# Designing a minibinder against a Streptomyces carrier domain

The most distinctive residue at this site was a serine at the start of a helix in the target, a carrier domain-containing protein from Streptomyces. In carrier domains, this serine typically bears the phosphopantetheine arm.

Target sequence: MTPVDEVDDWVVRQLAVLSIPPRPAEEITAQQSLTEDLGVDSLAFIEALVSFEEKFGVRLDEDRLLLSSYAKVQDLADYLRDSRTS

Starting binder, 92 residues: NEEEEEEEGEEEAKYLVSEIMRLIIRLVYMLREPDPDLEEIKEIIDTIYYLLSILRELIEEGMPEFWDEYMEALDIADRLEEIYEEIVEAAQ

The predicted pose of the binder on its target:
Amino acid sequence: MTPVDEVDDWVVRQLAVLSIPPRPAEEITAQQSLTEDLGVDSLAFIEALVSFEEKFGVRLDEDRLLLSSYAKVQDLADYLRDSRTS
Amino acid sequence: NEEEEEEEGEEEAKYLVSEIMRLIIRLVYMLREPDPDLEEIKEIIDTIYYLLSILRELIEEGMPEFWDEYMEALDIADRLEEIYEEIVEAAQ
């Protein structure tokens, strides 16, 4: 995880709130599974991704809106970072 | 040829997932409206379940790698339908 990138910061802060139960942002690591380690809710995740689109002015691929698309936090961060440069 | 058939099935399953998620996003936005169009919402819900049934058939025919995506999308659809039903109940 690149801690100085604003996308990485967004990811960490969002996952902290989306975790069940919510946890401090410093406990979020790149190697964690969104479902198995953090317990992230699928509907809440979609709503967070919509917020990302609005904040960063991008359109995410519809087949990448599911938790199943990402094995771990790093995969999500990589996709979202790439969505701004492509 | 088995490789060609697998690639065509995989592309079809990806297309279905994309279409299902597009409709789900549209539902999320419509359900946030202060006076949502309940008739249109019901039509979209019905379409989502129809597409899910097609995706399920593809998975059972040989695309087991899409089970996680299918189950996640189905769960989301069920939760959105419950929200819809609550709105309809409140309007009675």

Every structure and binding outcome here was computed, and none was measured.

Initially, binder helix 1 lay across the target's Ile46, Val50 and Leu65, while helix 3 met its Ser42, Leu43 and Leu66 to Ser68. In each round, a script mutated the template, meaning the best binder so far.

## Round 1: p.Glu69Arg/p.Ile76Val

By prediction, p.Glu69Arg/p.Ile76Val probably improved binding. On binder helix 3, Arg69 rested against target Leu66 as the glutamate had, while the smaller Val76 kept target Ser42 and added Ile46. Binder Tyr29 also gained a hydrogen bond to target Glu54. Valine may have let the helix settle closer, but neither mutation was tested alone. Both were carried forward.

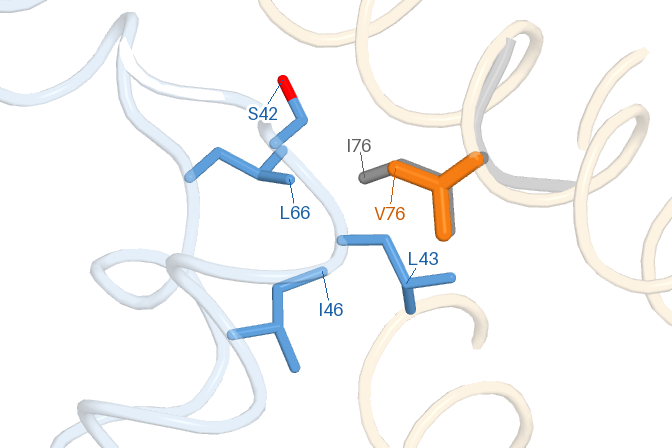
Binder p.Ile76Val beside target Ser42, Leu43, Ile46 and Leu66, with the old side chain gray, the new one orange and target residues blue. In every panel, a dashed line is a polar contact in that particular model; only those that persist from model to model count as bonds in the text.

## Round 2: p.Glu72Val

Scoring p.Glu72Val suggested poorer predicted binding. Glu72, on binder helix 3, had hydrogen-bonded to target Ser42 and Ser68 and to the backbone of Leu67 and Ser68. Hydroxyls and backbone amides make good partners for a carboxylate. Valine, unable to accept such bonds, only leaned on target Leu66, and the template stayed.

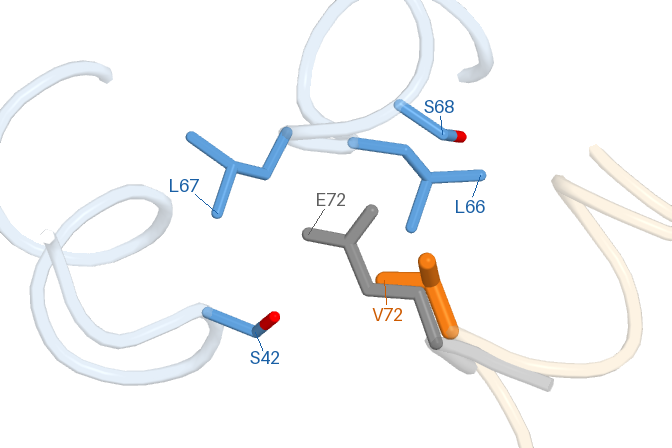
Binder p.Glu72Val with target Ser42, Leu66, Leu67 and Ser68.

## Round 3: p.Glu72Arg

Note that p.Glu72Arg was expected to weaken the complex greatly. Arginine merely grazed target Thr35, Ser42 and Leu66 to Ser68. Being long and a hydrogen-bond donor, it presumably mismatched a pocket suited to an acceptor. A new contact between binder Val76 and target Leu43 did not compensate, so the mutation was dropped.

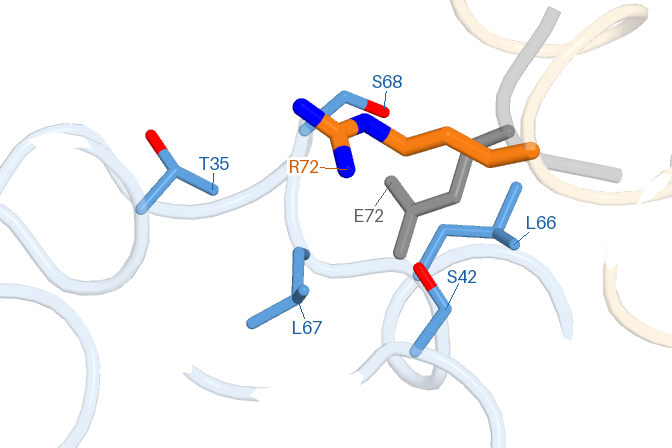
Binder p.Glu72Arg with target Thr35, Ser42 and Leu66 to Ser68.

## Round 4: p.Ile24Leu/p.Glu72Pro

The p.Ile24Leu/p.Glu72Pro variant probably bound far less strongly, as modelled. On binder helix 1, Leu24 lost isoleucine's faint touch on target Ile46. Pro72 retained only target Leu66, forfeiting the hydrogen bonds, and proline can also distort a helix. It was the likelier cause, though not isolated. Neither mutation was kept.

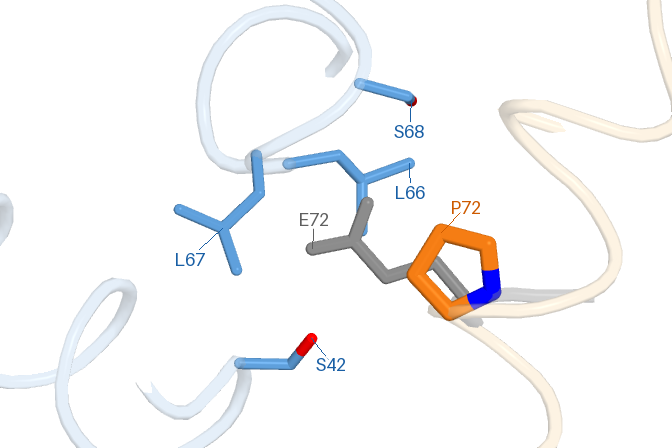
Binder p.Glu72Pro with target Ser42 and Leu66 to Ser68.

## Round 5: p.Arg69Lys/p.Ile83Arg

Predicted engagement of the target by the p.Arg69Lys/p.Ile83Arg variant persisted about unchanged. Binder Lys69 stayed against target Leu66 and added a hydrogen bond to the Asp63 backbone. Further along helix 3, Arg83 gave up a marginal contact with target Leu43. These changes were either minor or offsetting, and the template stood.

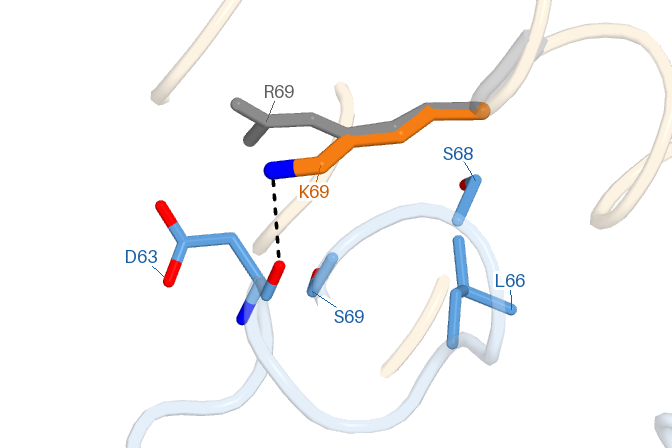
Binder p.Arg69Lys with target Asp63, Leu66, Ser68 and Ser69.

## Round 6: p.Ile25Met

In silico, p.Ile25Met raised predicted affinity. On binder helix 1, methionine covered target Val50 and Leu65, as isoleucine had, but its neighbours shifted. Binder Arg22 reached target Glu62, binder Val28 reached target Val50, and binder Tyr29 switched its hydrogen bond from target Glu54 to Glu53. Binder Val17 and Met21 let go of target Asp63 and Glu62, respectively. A flexible, unbranched side chain may have allowed the helix to reseat on this hydrophobic patch. Met25 joined the template.

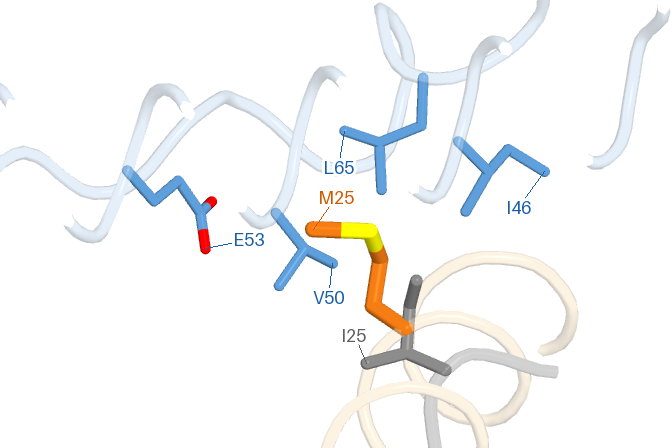
Binder p.Ile25Met with target Ile46, Val50, Glu53 and Leu65.

## Round 7: p.Arg32Gln

In the model, p.Arg32Gln probably impaired binding. Arg32, late in binder helix 1, had formed a salt bridge with target Glu54, hydrogen-bonded to Ser51 and the Glu47 backbone, and lain across Val50. Glutamine only brushed target Val50 and Glu54, apparently lacking the reach and charge for the job. Arg32 stayed.

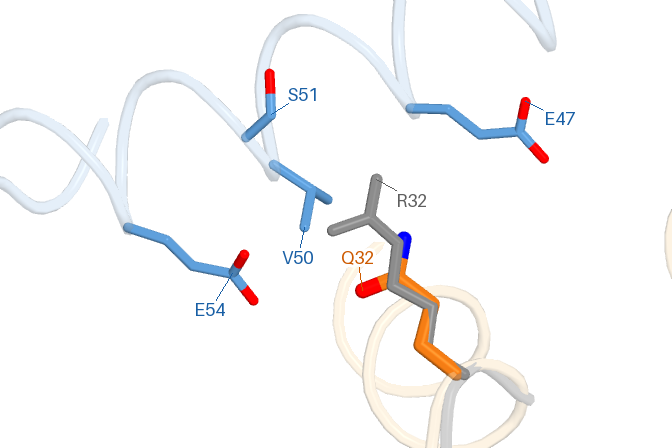
Binder p.Arg32Gln with target Glu47, Val50, Ser51 and Glu54.

## Round 8: p.Met25Tyr/p.Arg32Lys

Scoring p.Met25Tyr/p.Arg32Lys suggested much poorer predicted binding. Binder Tyr25 kept target Val50 and Leu65, adding Ile46 and a hydrogen bond to Glu53. Binder Lys32 preserved the target Val50 contact and Glu54 salt bridge, but lost the bonds to Glu47 and Ser51. Either the ring's bulk or the loss of arginine's branched donor group could have been responsible. The pair was discarded.

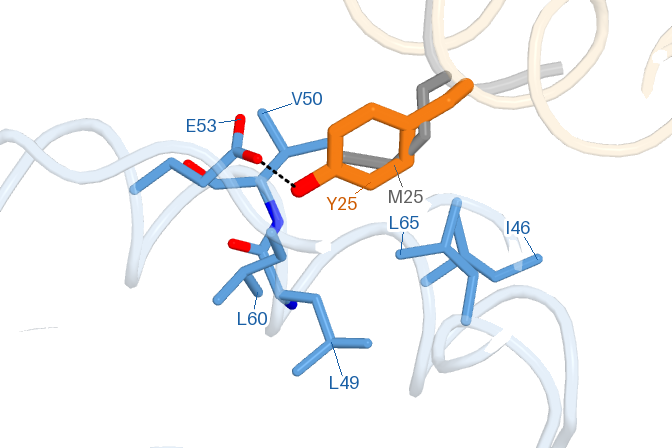
Binder p.Met25Tyr with target Ile46, Leu49, Val50, Glu53, Leu60 and Leu65.

## Round 9: p.Glu72Met/p.Leu80Tyr/p.Ile83Thr

The combination p.Glu72Met/p.Leu80Tyr/p.Ile83Thr was expected to weaken the complex sharply. Along binder helix 3, Met72 held only target Leu66, Tyr80 kept target Leu43 and added a hydrogen bond to Glu47, and Thr83 made no lasting contact. Losing the carboxylate plausibly outweighed anything tyrosine offered, although the effects were not separated. The template was unchanged.

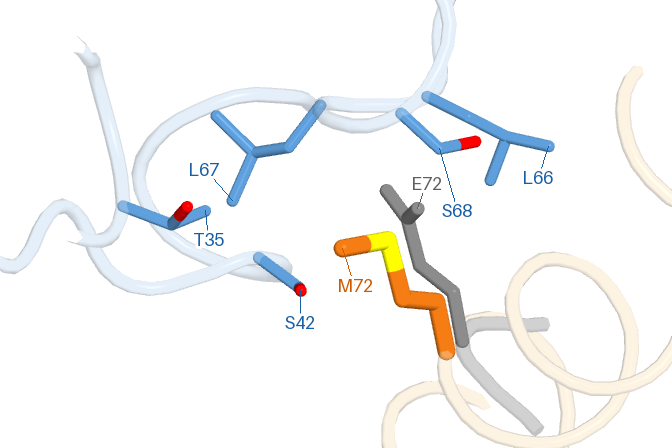
Binder p.Glu72Met with target Thr35, Ser42 and Leu66 to Ser68.

## Round 10: p.Ile24Met/p.Val28Ala/p.Glu72Lys

Modelled engagement by the p.Ile24Met/p.Val28Ala/p.Glu72Lys variant waned severely. In the template, binder Ile24 and Val28 had rested on target Ile46 and Val50, while binder Glu72 held the serine pocket. The variant could not be placed reliably, leaving no new contacts to interpret. Disturbing both binding helices may have been too much, and nothing was retained.

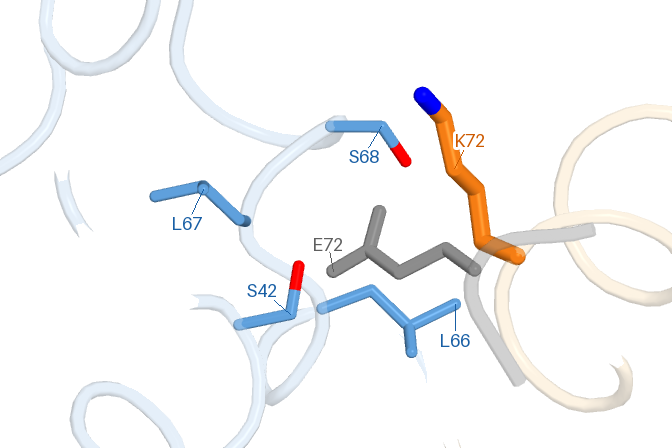
Binder p.Glu72Lys with target Ser42 and Leu66 to Ser68.

## Round 11: p.Glu72Asn

In silico, p.Glu72Asn lowered predicted affinity by a wide margin. Asparagine still hydrogen-bonded to target Ser42 and touched Leu66, but lost Leu67 and Ser68. Polarity alone seemed insufficient, since the shorter, neutral amide did not span the pocket. The contacts did not explain why the penalty exceeded valine's on the earlier template. Glutamate stayed.

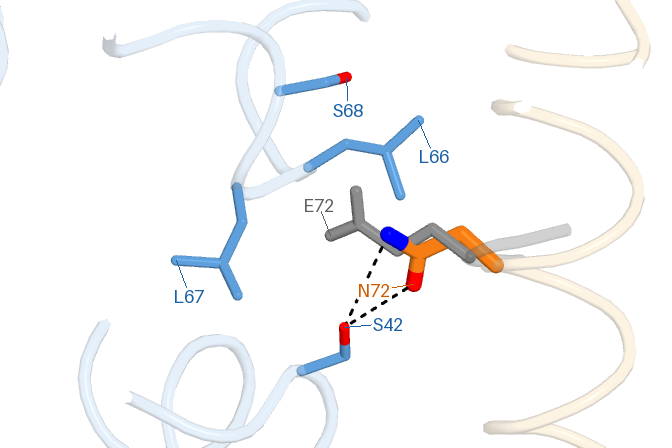
Binder p.Glu72Asn with target Ser42 and Leu66 to Ser68.

## Round 12: p.Ser18Gly/p.Tyr29Ser/p.Arg79Gln

By prediction, p.Ser18Gly/p.Tyr29Ser/p.Arg79Gln probably improved binding. On binder helix 1, Gly18 skimmed target Glu62, where serine had also skimmed Asp63. Ser29 surrendered tyrosine's packing against target Val50 and Glu54 and its hydrogen bond to Glu53. On helix 3, Gln79 kept target Leu43 but lost the Asp41 salt bridge.

These losses did not explain the gain. Binder Arg22 newly reached target Leu65, so smaller side chains perhaps permitted a better overall fit. All three mutations entered the template, with none individually credited.

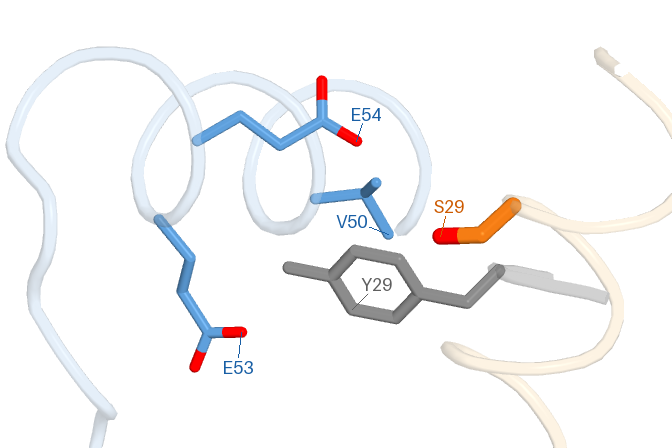
Binder p.Tyr29Ser with target Val50, Glu53 and Glu54.

## Round 13: p.Glu60Asp

Scoring p.Glu60Asp suggested essentially unchanged predicted binding. This position lay on binder helix 2, where neither acid made a steady contact with the target. Shortening it while keeping its charge presumably left the interface alone. The mutation was not adopted.

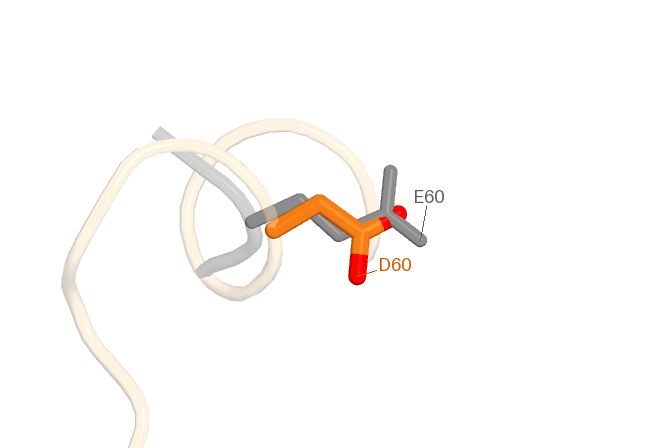
Binder p.Glu60Asp, with no target residue close enough to draw.

## Round 14: p.Glu72Lys

Note that p.Glu72Lys alone was expected to weaken the complex. Lysine scarcely reached target Ser42 and reproduced none of glutamate's hydrogen bonds. As with arginine, a positively charged donor seemed ill suited to the target's hydroxyls and backbone amides. The template kept Glu72.

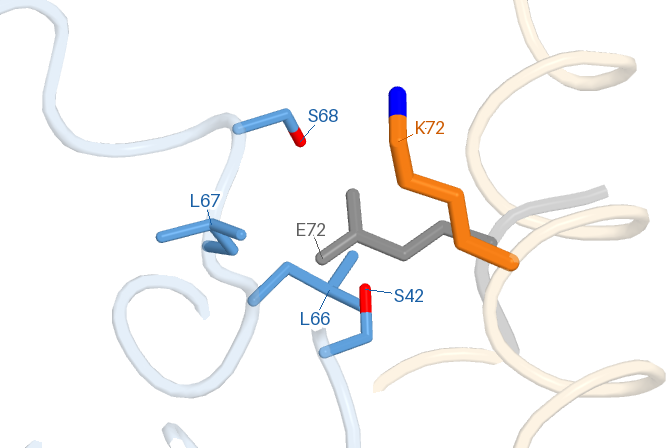
Binder p.Glu72Lys beside target Ser42, Leu66, Leu67 and Ser68.

## Round 15: p.Gly9Leu/p.Met21Leu/p.Glu43Arg

The p.Gly9Leu/p.Met21Leu/p.Glu43Arg variant probably bound about as strongly, as modelled. Binder positions 9 (helix 1) and 43 (helix 2) remained outside the interface. Binder Leu21 kept target Leu65 and Leu66 but lost Ile46, which binder Ile24 and Val76 picked up, possibly compensating. Binder Glu72 lost its packing against target Leu67 and its bond to the Ser68 backbone. The template stood.

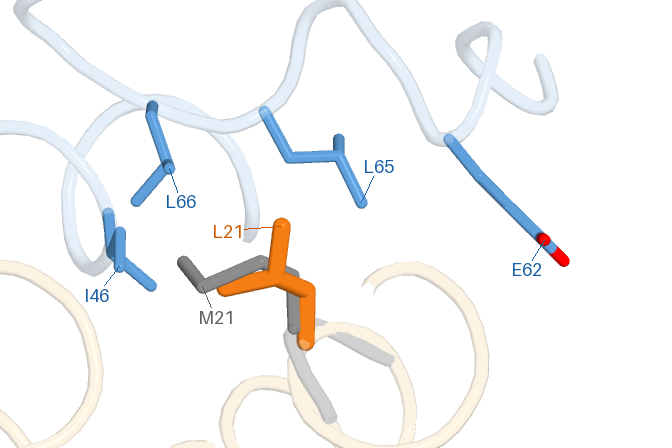
Binder p.Met21Leu with target Ile46, Glu62, Leu65 and Leu66.

## Round 16: p.Glu19Lys/p.Met21Leu/p.Arg69Asp

Computed engagement by the p.Glu19Lys/p.Met21Leu/p.Arg69Asp variant persisted largely unchanged. On binder helix 1, Lys19 removed a like-charge pairing with target Glu62 but hardly touched it, and Leu21 again lost target Ile46. Binder Asp69 stayed on target Leu66, while binder Glu72 loosened as in the previous round. Reduced repulsion may have balanced these losses. None was carried forward.

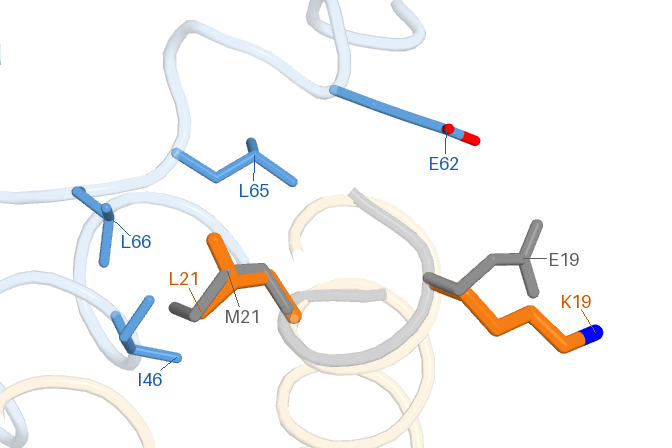
Binder p.Glu19Lys/p.Met21Leu with target Ile46, Glu62, Leu65 and Leu66.

## Round 17: p.Arg69Asp

In silico, p.Arg69Asp left predicted affinity about the same. Aspartate lay against target Leu66 just as arginine had. Reversing the charge in isolation thus suggested that charge mattered little at this binder position, whose partner was nonpolar. Arg69 remained.

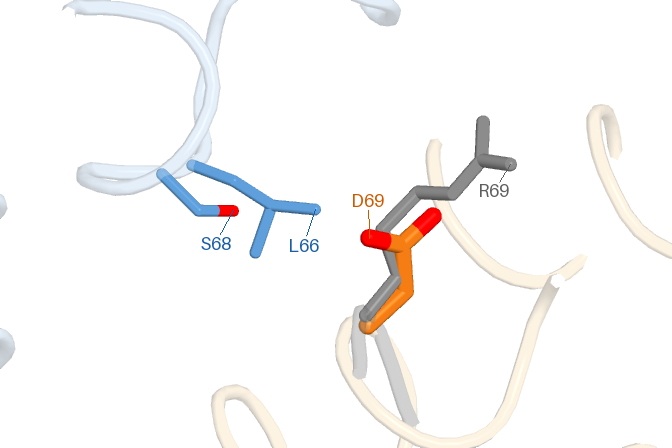
Binder p.Arg69Asp with target Leu66 and Ser68.

## Round 18: p.Gly18Leu/p.Arg22Gln/p.Arg69Gln

In the model, p.Gly18Leu/p.Arg22Gln/p.Arg69Gln probably impaired binding greatly. Arg22, on binder helix 1, had formed a salt bridge with target Glu53, bonded to the Leu60 backbone and rested against Glu62, Leu65 and the like-charged Arg59. Glutamine retained only target Glu62. Binder Leu18 pressed onto target Glu62 and Asp63, binder Gln69 kept target Leu66, and binder Met25 lost target Leu49. Losing Arg22's network was a plausible cause, but so was added bulk at position 18. The template stayed.

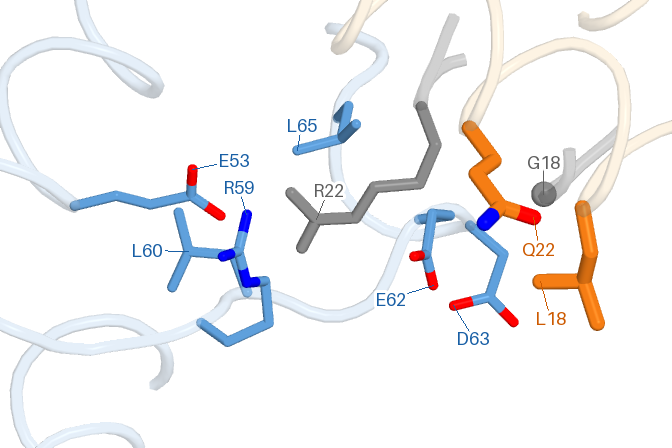
Binder p.Gly18Leu/p.Arg22Gln with target Glu53, Arg59, Leu60, Glu62, Asp63 and Leu65.

## The final design and what the predictions favored

The best design came from round 12 and carried p.Ser18Gly/p.Ile25Met/p.Tyr29Ser/p.Glu69Arg/p.Ile76Val/p.Arg79Gln. It was predicted to bind far better than the start, with a confidently modelled interface.

Final sequence: NEEEEEEEGEEEAKYLVGEIMRLIMRLVSMLREPDPDLEEIKEIIDTIYYLLSILRELIEEGMPEFWDRYMEALDVADQLEEIYEEIVEAAQ

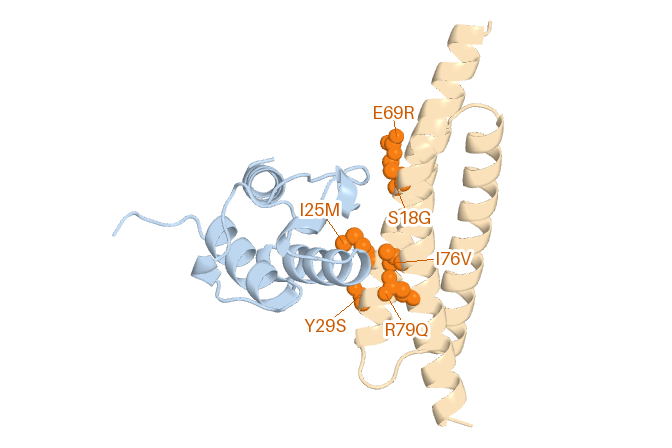
The final complex, with the target pale blue, the binder pale orange and side chains that differ from the start as orange spheres.

Above all, the predictions favored glutamate at binder position 72, accepting hydrogen bonds from target Ser42, Ser68 and the nearby backbone. They also favored arginine at binder position 32, reaching target Glu47, Ser51 and Glu54. Binder Arg22, facing target Glu53 and Leu60, looked valuable too, though it was never mutated alone.

Between these polar anchors, the favored binder covered the target's hydrophobic patch with nonpolar side chains: methionine at 25, methionine or perhaps leucine at 21, and valine at 28. Its Val76, Gln79 and Leu80 surrounded target Leu43, while position 69 tolerated either charge.

The predictions argued against replacing binder Glu72 or shortening Arg32 and, less certainly, against bulky residues at position 18 or an aromatic ring at 25. Extra contacts elsewhere did not rescue variants that had lost a polar anchor.